Biochemist: How does a small protein grip a site that mixes exposed backbone, greasy side chains and a run of aspartates? The target is a galactosylgalactosylxylosylprotein 3-beta-glucuronosyltransferase from Strongyloidea, and the minibinder has 73 residues.

Target: MLIKRTSNCTSKERGWTHRNLALQYVRENYSIKHKAVLYFADDDNSYDLRLFDKYIRKIKRIGIWAVGLVGGALVEAPKVNSKGIISGWDVIFAPNRPFATDMAGFAINIKELFRVNASFNSNCAKIYKEGPESCFLSQFKIKKEQLEPFGYNDNPKEVLVWHTKTVKATAKGQKHGYAVE

Starting binder: MPVRRFLTLRNRNRRRRRRRRRIFAFIIVDDDGILKLYIIRDDGRIVLFILRLKDVKALEIDDDGDVRLLRRR

Predicted starting complex, target first:
């Protein structure tokens, strides 16, 4: 079933303004009763529908997973220890970020948006070395060990979202045990 | 045999050499498996598509908001 609705927004900065509009929309049109998860998407990626069915809808707080063909890497992924806890980041680009993940690599249960007034604000622009993902996620006062990782223990380990505009021949690094197309 | 199902947001503009045209979206997935896809257009309008995850096979949504069923194979 398809329902088409429109509304206006004022754009100041590409991407960030749109994502702040999404946050505003959720805060105005949803409540904690909806038991739903917010995910940011764009035309740079392709998404296996299992991402939504098996990972995103299961998120209790903030979930994270591997992303393909991003940051110059074949795979960027959370490093997950034997206890199922994120202990680091398997990434090439800016590995020292507090949350070394792509925008396609996480989603947030909307209850967090009613607990914390997080946004892609001007402080995120000032902290450009950490990137918008780390700036945004840090506002929830959550440590990487408290994130919910997905896919790391699947058999086979598959990448359910990948950057479709990245040429595979320019991607480098390891697959970290994930099957890649 | 499982059928792989994909969601792809494509910029179908024939003048696609304009690298600055982007499709931004946000997705709300509830615990009943309803997916709400909100496409944010360049002019600031939001287009909503409501999908049931168990019923979706594959689709492509362009920056005009047109929906096309994608077949895998």

Structural biologist: It has to satisfy that backbone, cover the hydrophobic surface and accommodate the charges. Here the binder's first strand pairs with the target around Val37, Tyr39 and Ala41, beside the acidic Asp42, Asp43 and Asp44. All structures and outcomes we discuss are computed, and none rests on a binding measurement.

Biochemist: With that design as the baseline, what does G44L do in the binder's third strand?

Structural biologist: Predicted affinity is essentially unchanged. Gly44 makes a backbone hydrogen bond with the target's Cys9, whereas leucine lies against its Arg5, His18 and Leu21. Trading a hydrogen bond for packing may simply break even. The baseline stays.

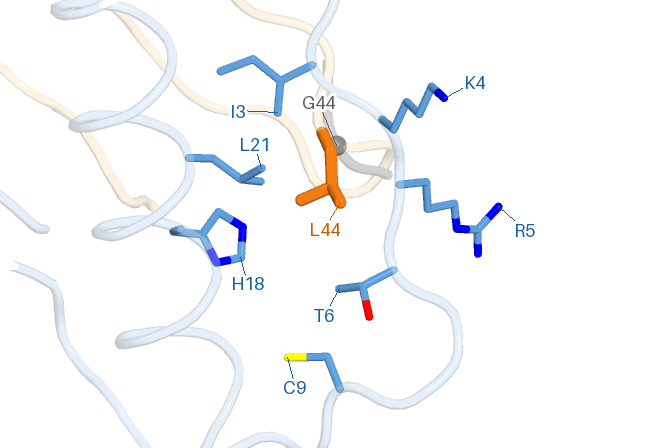
G44L near the target's Arg5, Cys9, His18 and Leu21, with the old side chain gray, the new one orange and target residues blue. Throughout, dashed lines are the polar contacts of just the one model drawn; some don't hold up in repeat predictions, and the text doesn't count them.

Biochemist: What about A25E/I28V, both in the first strand?

Structural biologist: The pair is computed to be neutral. Glu25 keeps alanine's backbone bond and packing with the target's Ala41. It adds a hydrogen bond to the backbone of Asp43, but brings negative charge near that residue and Asp42. Val28 still reaches the target's Tyr30 and loses Leu38. Neither substitution is kept.

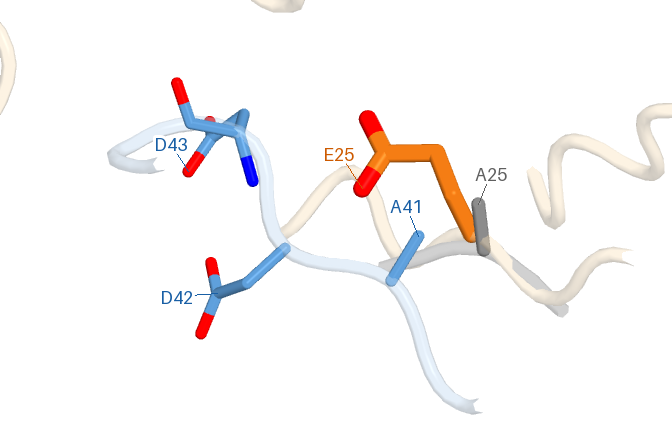
A25E beside the target's Ala41, Asp42 and Asp43.

Biochemist: And R20M, in the loop before that strand?

Structural biologist: The predicted effect is negligible, so the baseline stands. Neither arginine nor methionine has a lasting contact with the target, which may be why the charge is dispensable.

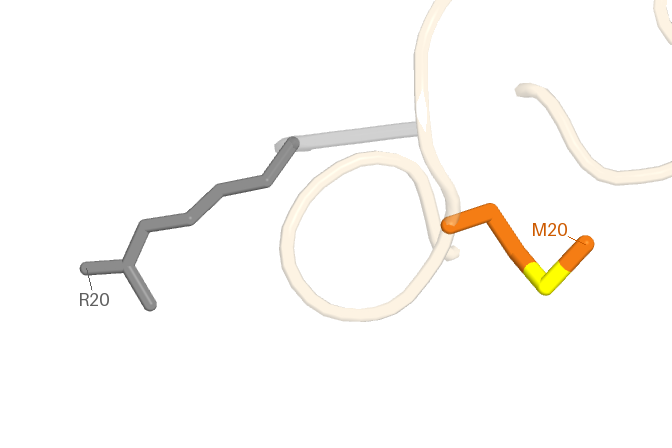
R20M, with the old binder laid onto the new pose and no target residue near enough to draw.

Biochemist: How does K36R fare in the second strand?

Structural biologist: It is predicted to bind about as tightly as the baseline and is set aside. Both side chains are long and positive, and both only graze the target's Tyr30.

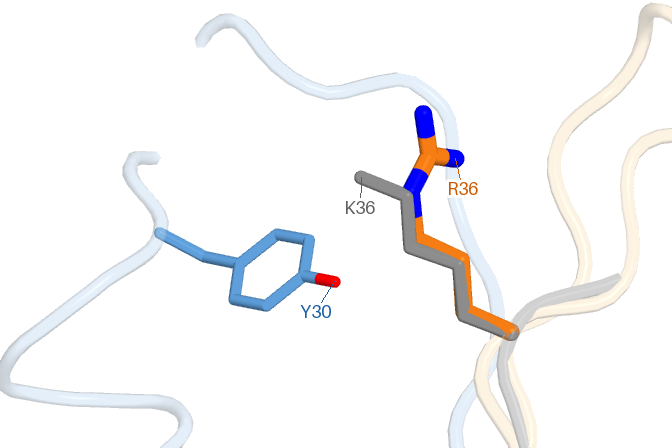
K36R near the target's Tyr30.

Biochemist: Suppose we combine N11D in the first helix with F24Y in the first strand.

Structural biologist: Predicted affinity holds level. Asn11 brushes the target's Asp43, and Asp11 has no stable partner. Tyr24 preserves phenylalanine's ring and its contact with the target's His18, and also reaches Gly15. The extra hydroxyl seems tolerated, but the pair is not adopted.

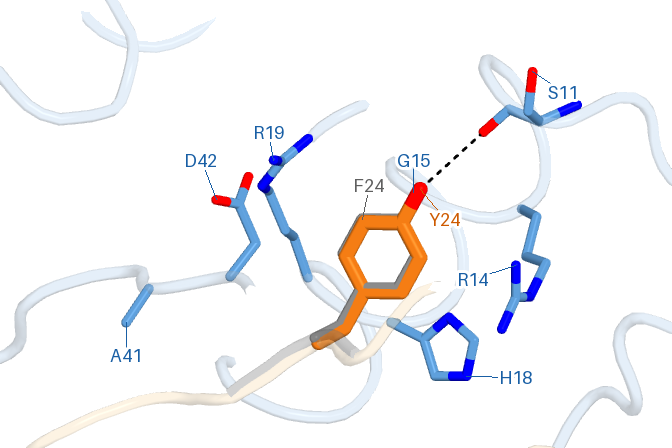
F24Y with the target's Gly15, His18 and Arg19.

Biochemist: What happens with A25V/F26I, neighbors in the first strand?

Structural biologist: This candidate is predicted to bind more weakly, and the baseline stays. Val25 retains alanine's contacts with the target's Ala41. Ile26 still meets Ala22 and Leu38, but exchanges the target's Tyr25 for Phe40. Some contacts appear elsewhere, while the binder's Leu7, Thr8 and Leu9 lose theirs with Tyr47, Ser46 and Ala41, respectively. Losing aromatic packing against Tyr25 could matter, as could crowding by adjacent beta-branched residues. The substitutions come together, so neither can be blamed alone.

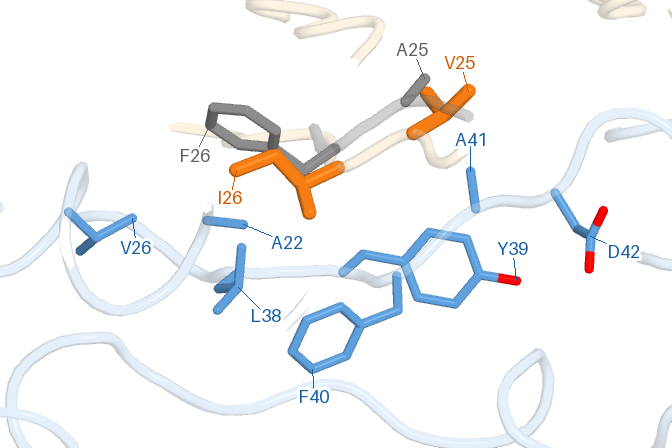
A25V/F26I among the target's Ala22, Leu38, Phe40 and Ala41.

Biochemist: Does R45K in the third strand make a difference?

Structural biologist: Hardly any is predicted, and it is not kept. Arginine skims the target's Ser7 and Asn8, and lysine skims those and Cys9. The charge is conserved and the contact stays marginal.

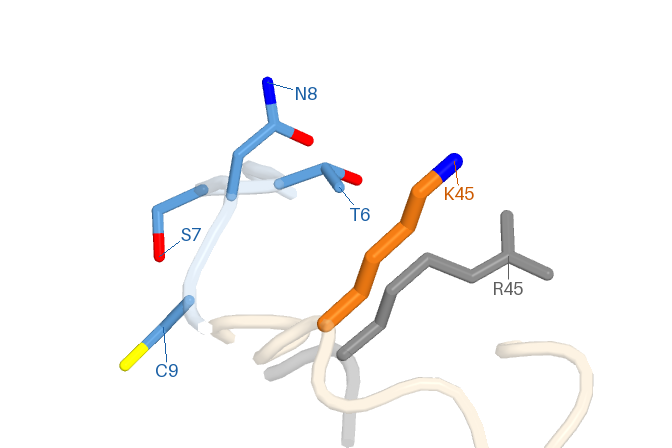
R45K alongside the target's Thr6, Ser7, Asn8 and Cys9.

Biochemist: And F49L, farther along that strand?

Structural biologist: The computed effect is neutral. Phe49 has only glancing contact with the target's Leu2 and Ile3, and the smaller leucine has none that persists. The binder's Leu7 and Leu9 also lose packing with the target's Phe52 and Ala41, at no evident cost. We stay with the baseline.

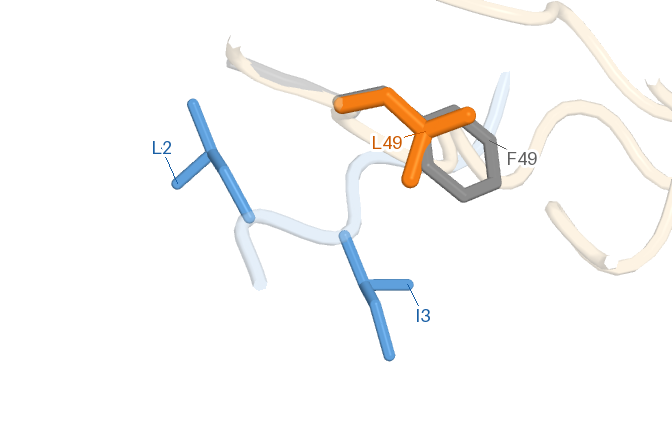
F49L near the target's Leu2 and Ile3.

Biochemist: Back at binder position 24, what does F24M give?

Structural biologist: Predicted affinity is much the same, so Phe24 remains. Methionine keeps the contact with the target's His18 and extends to Arg19. Taken with tyrosine, this suggests that a sizeable, largely nonpolar side chain serves here, with or without a ring.

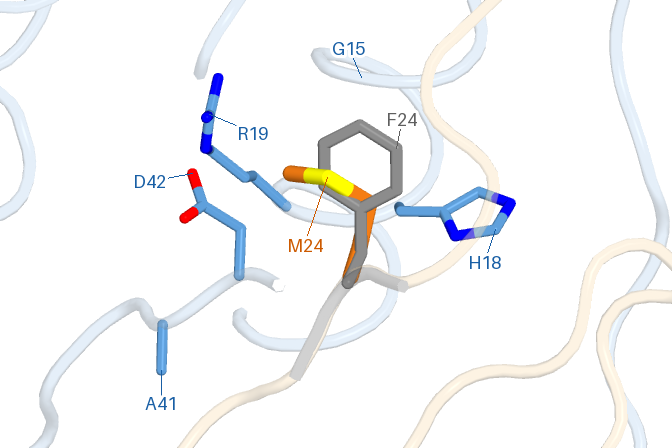
F24M against the target's His18 and Arg19.

Biochemist: What about F6W in the first helix?

Structural biologist: The predicted effect is positive, and this candidate becomes the baseline. Phe6 rests against the target's Asp48 and Trp162, yet Trp6 has no consistent target contact. The binder settles differently: its Arg5 and Leu7 give up backbone hydrogen bonds to the target's Leu49 and Tyr47, and its Lys57 and Leu59 take over those partners. Perhaps the larger ring fits the old arrangement poorly, letting the fourth strand pair with the target. Any benefit from tryptophan appears indirect.

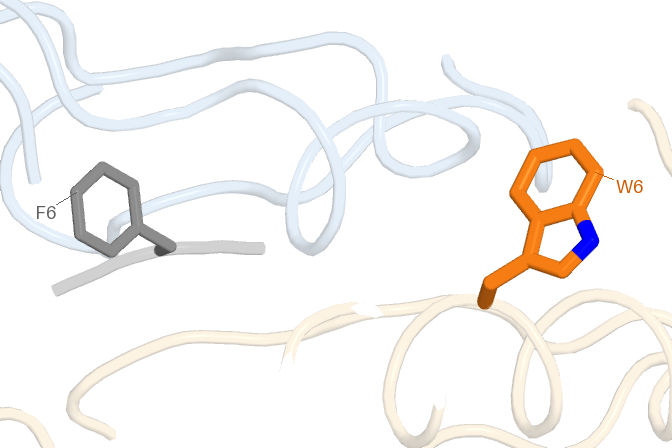
F6W, with the old binder superimposed on the new pose and no target residue within drawing range.

Biochemist: On that background, how does I23V/D62H do, in the loop before the first strand and in the fourth strand?

Structural biologist: No real change in affinity is predicted, and the pair is dropped. Val23 reproduces isoleucine's packing and hydrogen bonds with the target's Asp43, as one might expect for bonds made by the binder's backbone. His62, like aspartate, is only at the fringe of Asp43. A salt bridge from the binder's Arg22 to that residue appears without a net gain.

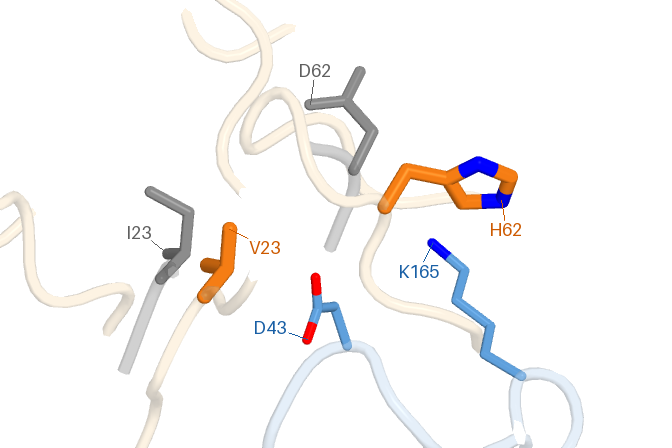
I23V/D62H with the target's Asp43 and Lys165.

Biochemist: And L53I, in the loop after the third strand?

Structural biologist: It is computed to be neither favorable nor unfavorable, so leucine stays. Leu53 touches the target's Phe52 and Asp53, and isoleucine adds Leu49 and Arg57. The binder's Asp63 also gains a salt bridge with the target's Lys165. More contacts need not mean tighter predicted binding.

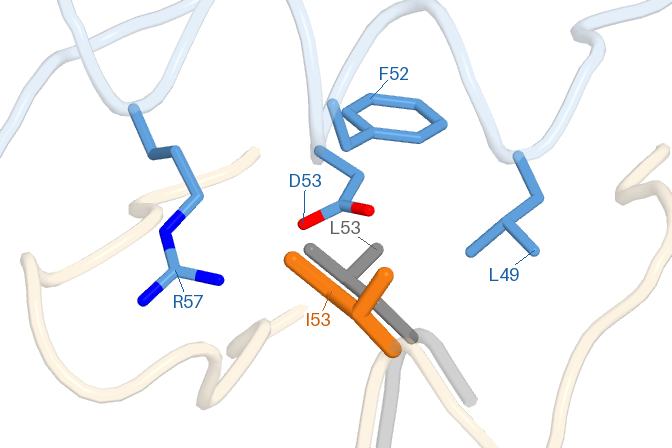
L53I among the target's Leu49, Phe52, Asp53 and Arg57.

Biochemist: What if I23V is paired with G33E, in the loop after the first strand?

Structural biologist: Predicted affinity increases, and both substitutions enter the baseline. Val23 again preserves the contacts with the target's Asp43. Gly33 grazes the target's Arg57, while Glu33 has no settled partner. Elsewhere, the binder's Leu7 gains packing with Ser46 and Trp162, its Ile28 trades Leu38 for Tyr25, and its Asp31 loses a backbone bond to Lys35. The earlier neutral pair containing I23V hints that G33E matters, but neither is tested alone, and their own contacts do not explain the gain.

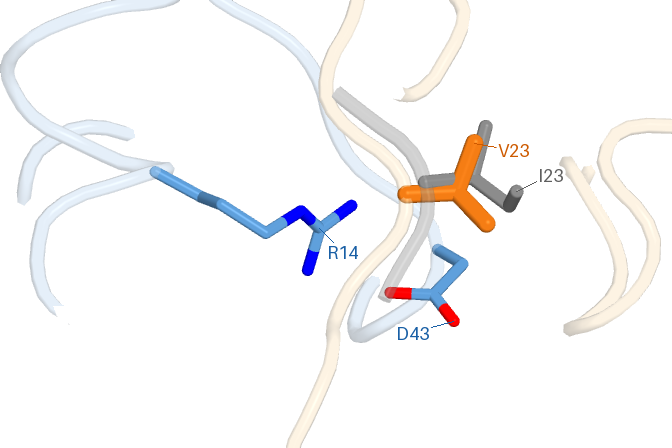
I23V beside the target's Arg14 and Asp43.

Biochemist: How about I27V/L59K, in the first and fourth strands?

Structural biologist: The predicted effect is strongly negative, so both are rejected. Val27 keeps the backbone bond to the target's Tyr39 and the contact with Phe52, but loses isoleucine's packing against Tyr39. Leu59 bonds to the backbone of the target's Tyr47 and nestles against Tyr47 and Leu49; Lys59 does none of this. The binder repositions, its Arg5 pairing with Leu49 again and its Leu7 leaving Ser46 and Trp162. A charge on that hydrophobic patch plausibly undoes the fourth strand's pairing, though the shorter Val27 may share responsibility.

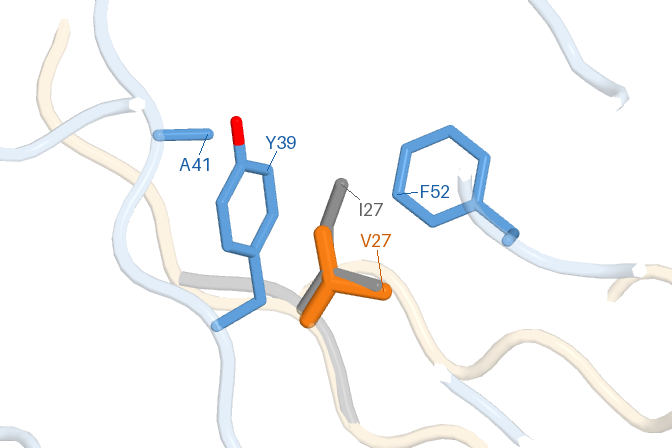
I27V with the target's Tyr39, Ala41 and Phe52.

Biochemist: And R21P/R22P, in the loop leading into the first strand?

Structural biologist: Predicted binding is about the same, and the baseline is retained. The binder's Arg21 lies against the target's Arg14, a like charge. Its Arg22 forms salt bridges with Asp42 and Asp44 but sits near the target's Arg19. Both prolines merely brush Asp43. Lost attraction and relieved repulsion may cancel.

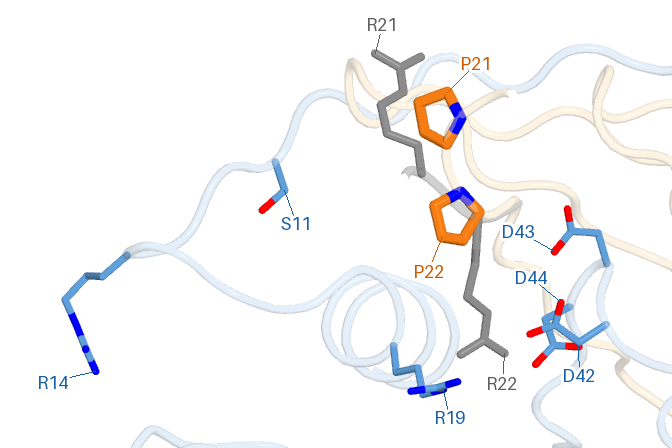
R21P/R22P near the target's Arg14, Arg19, Asp42, Asp43 and Asp44.

Biochemist: Which design comes out best overall?

Structural biologist: The one carrying F6W/I23V/G33E. It is predicted to bind far more tightly than the start, and its interface is modelled with confidence.

Final binder: MPVRRWLTLRNRNRRRRRRRRRVFAFIIVDDDEILKLYIIRDDGRIVLFILRLKDVKALEIDDDGDVRLLRRR

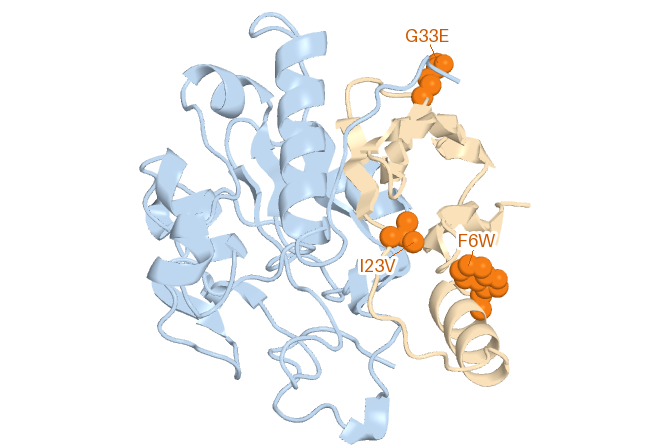
The final complex, with the target pale blue, the binder pale orange and side chains that differ from the start as orange spheres.

Biochemist: So what does this target want from a binder?

Structural biologist: The predictions favor backbone pairing backed by hydrophobic side chains. Binder residues Val23, Ala25, Ile27 and Val29 hydrogen-bond to the target's Asp43, Ala41, Tyr39 and Val37, while Lys57 and Leu59 pair with its Leu49 and Tyr47. The favored binder has an aromatic at 26 against the target's Tyr25, isoleucine at 27 against Tyr39 and Phe52, and leucine at 59 against Tyr47 and Leu49. It also carries Trp6 and Glu33, though neither has a steady hold on the target. Binder position 24 accepts several bulky side chains, 23 and 53 accept similar aliphatic ones, and the arginines at 20 to 22 seem replaceable.

The predictions argue against beta-branched residues at both 25 and 26, and especially against shortening 27 while putting a charge at 59. Those warnings apply to the pairs, since their members are not tested singly.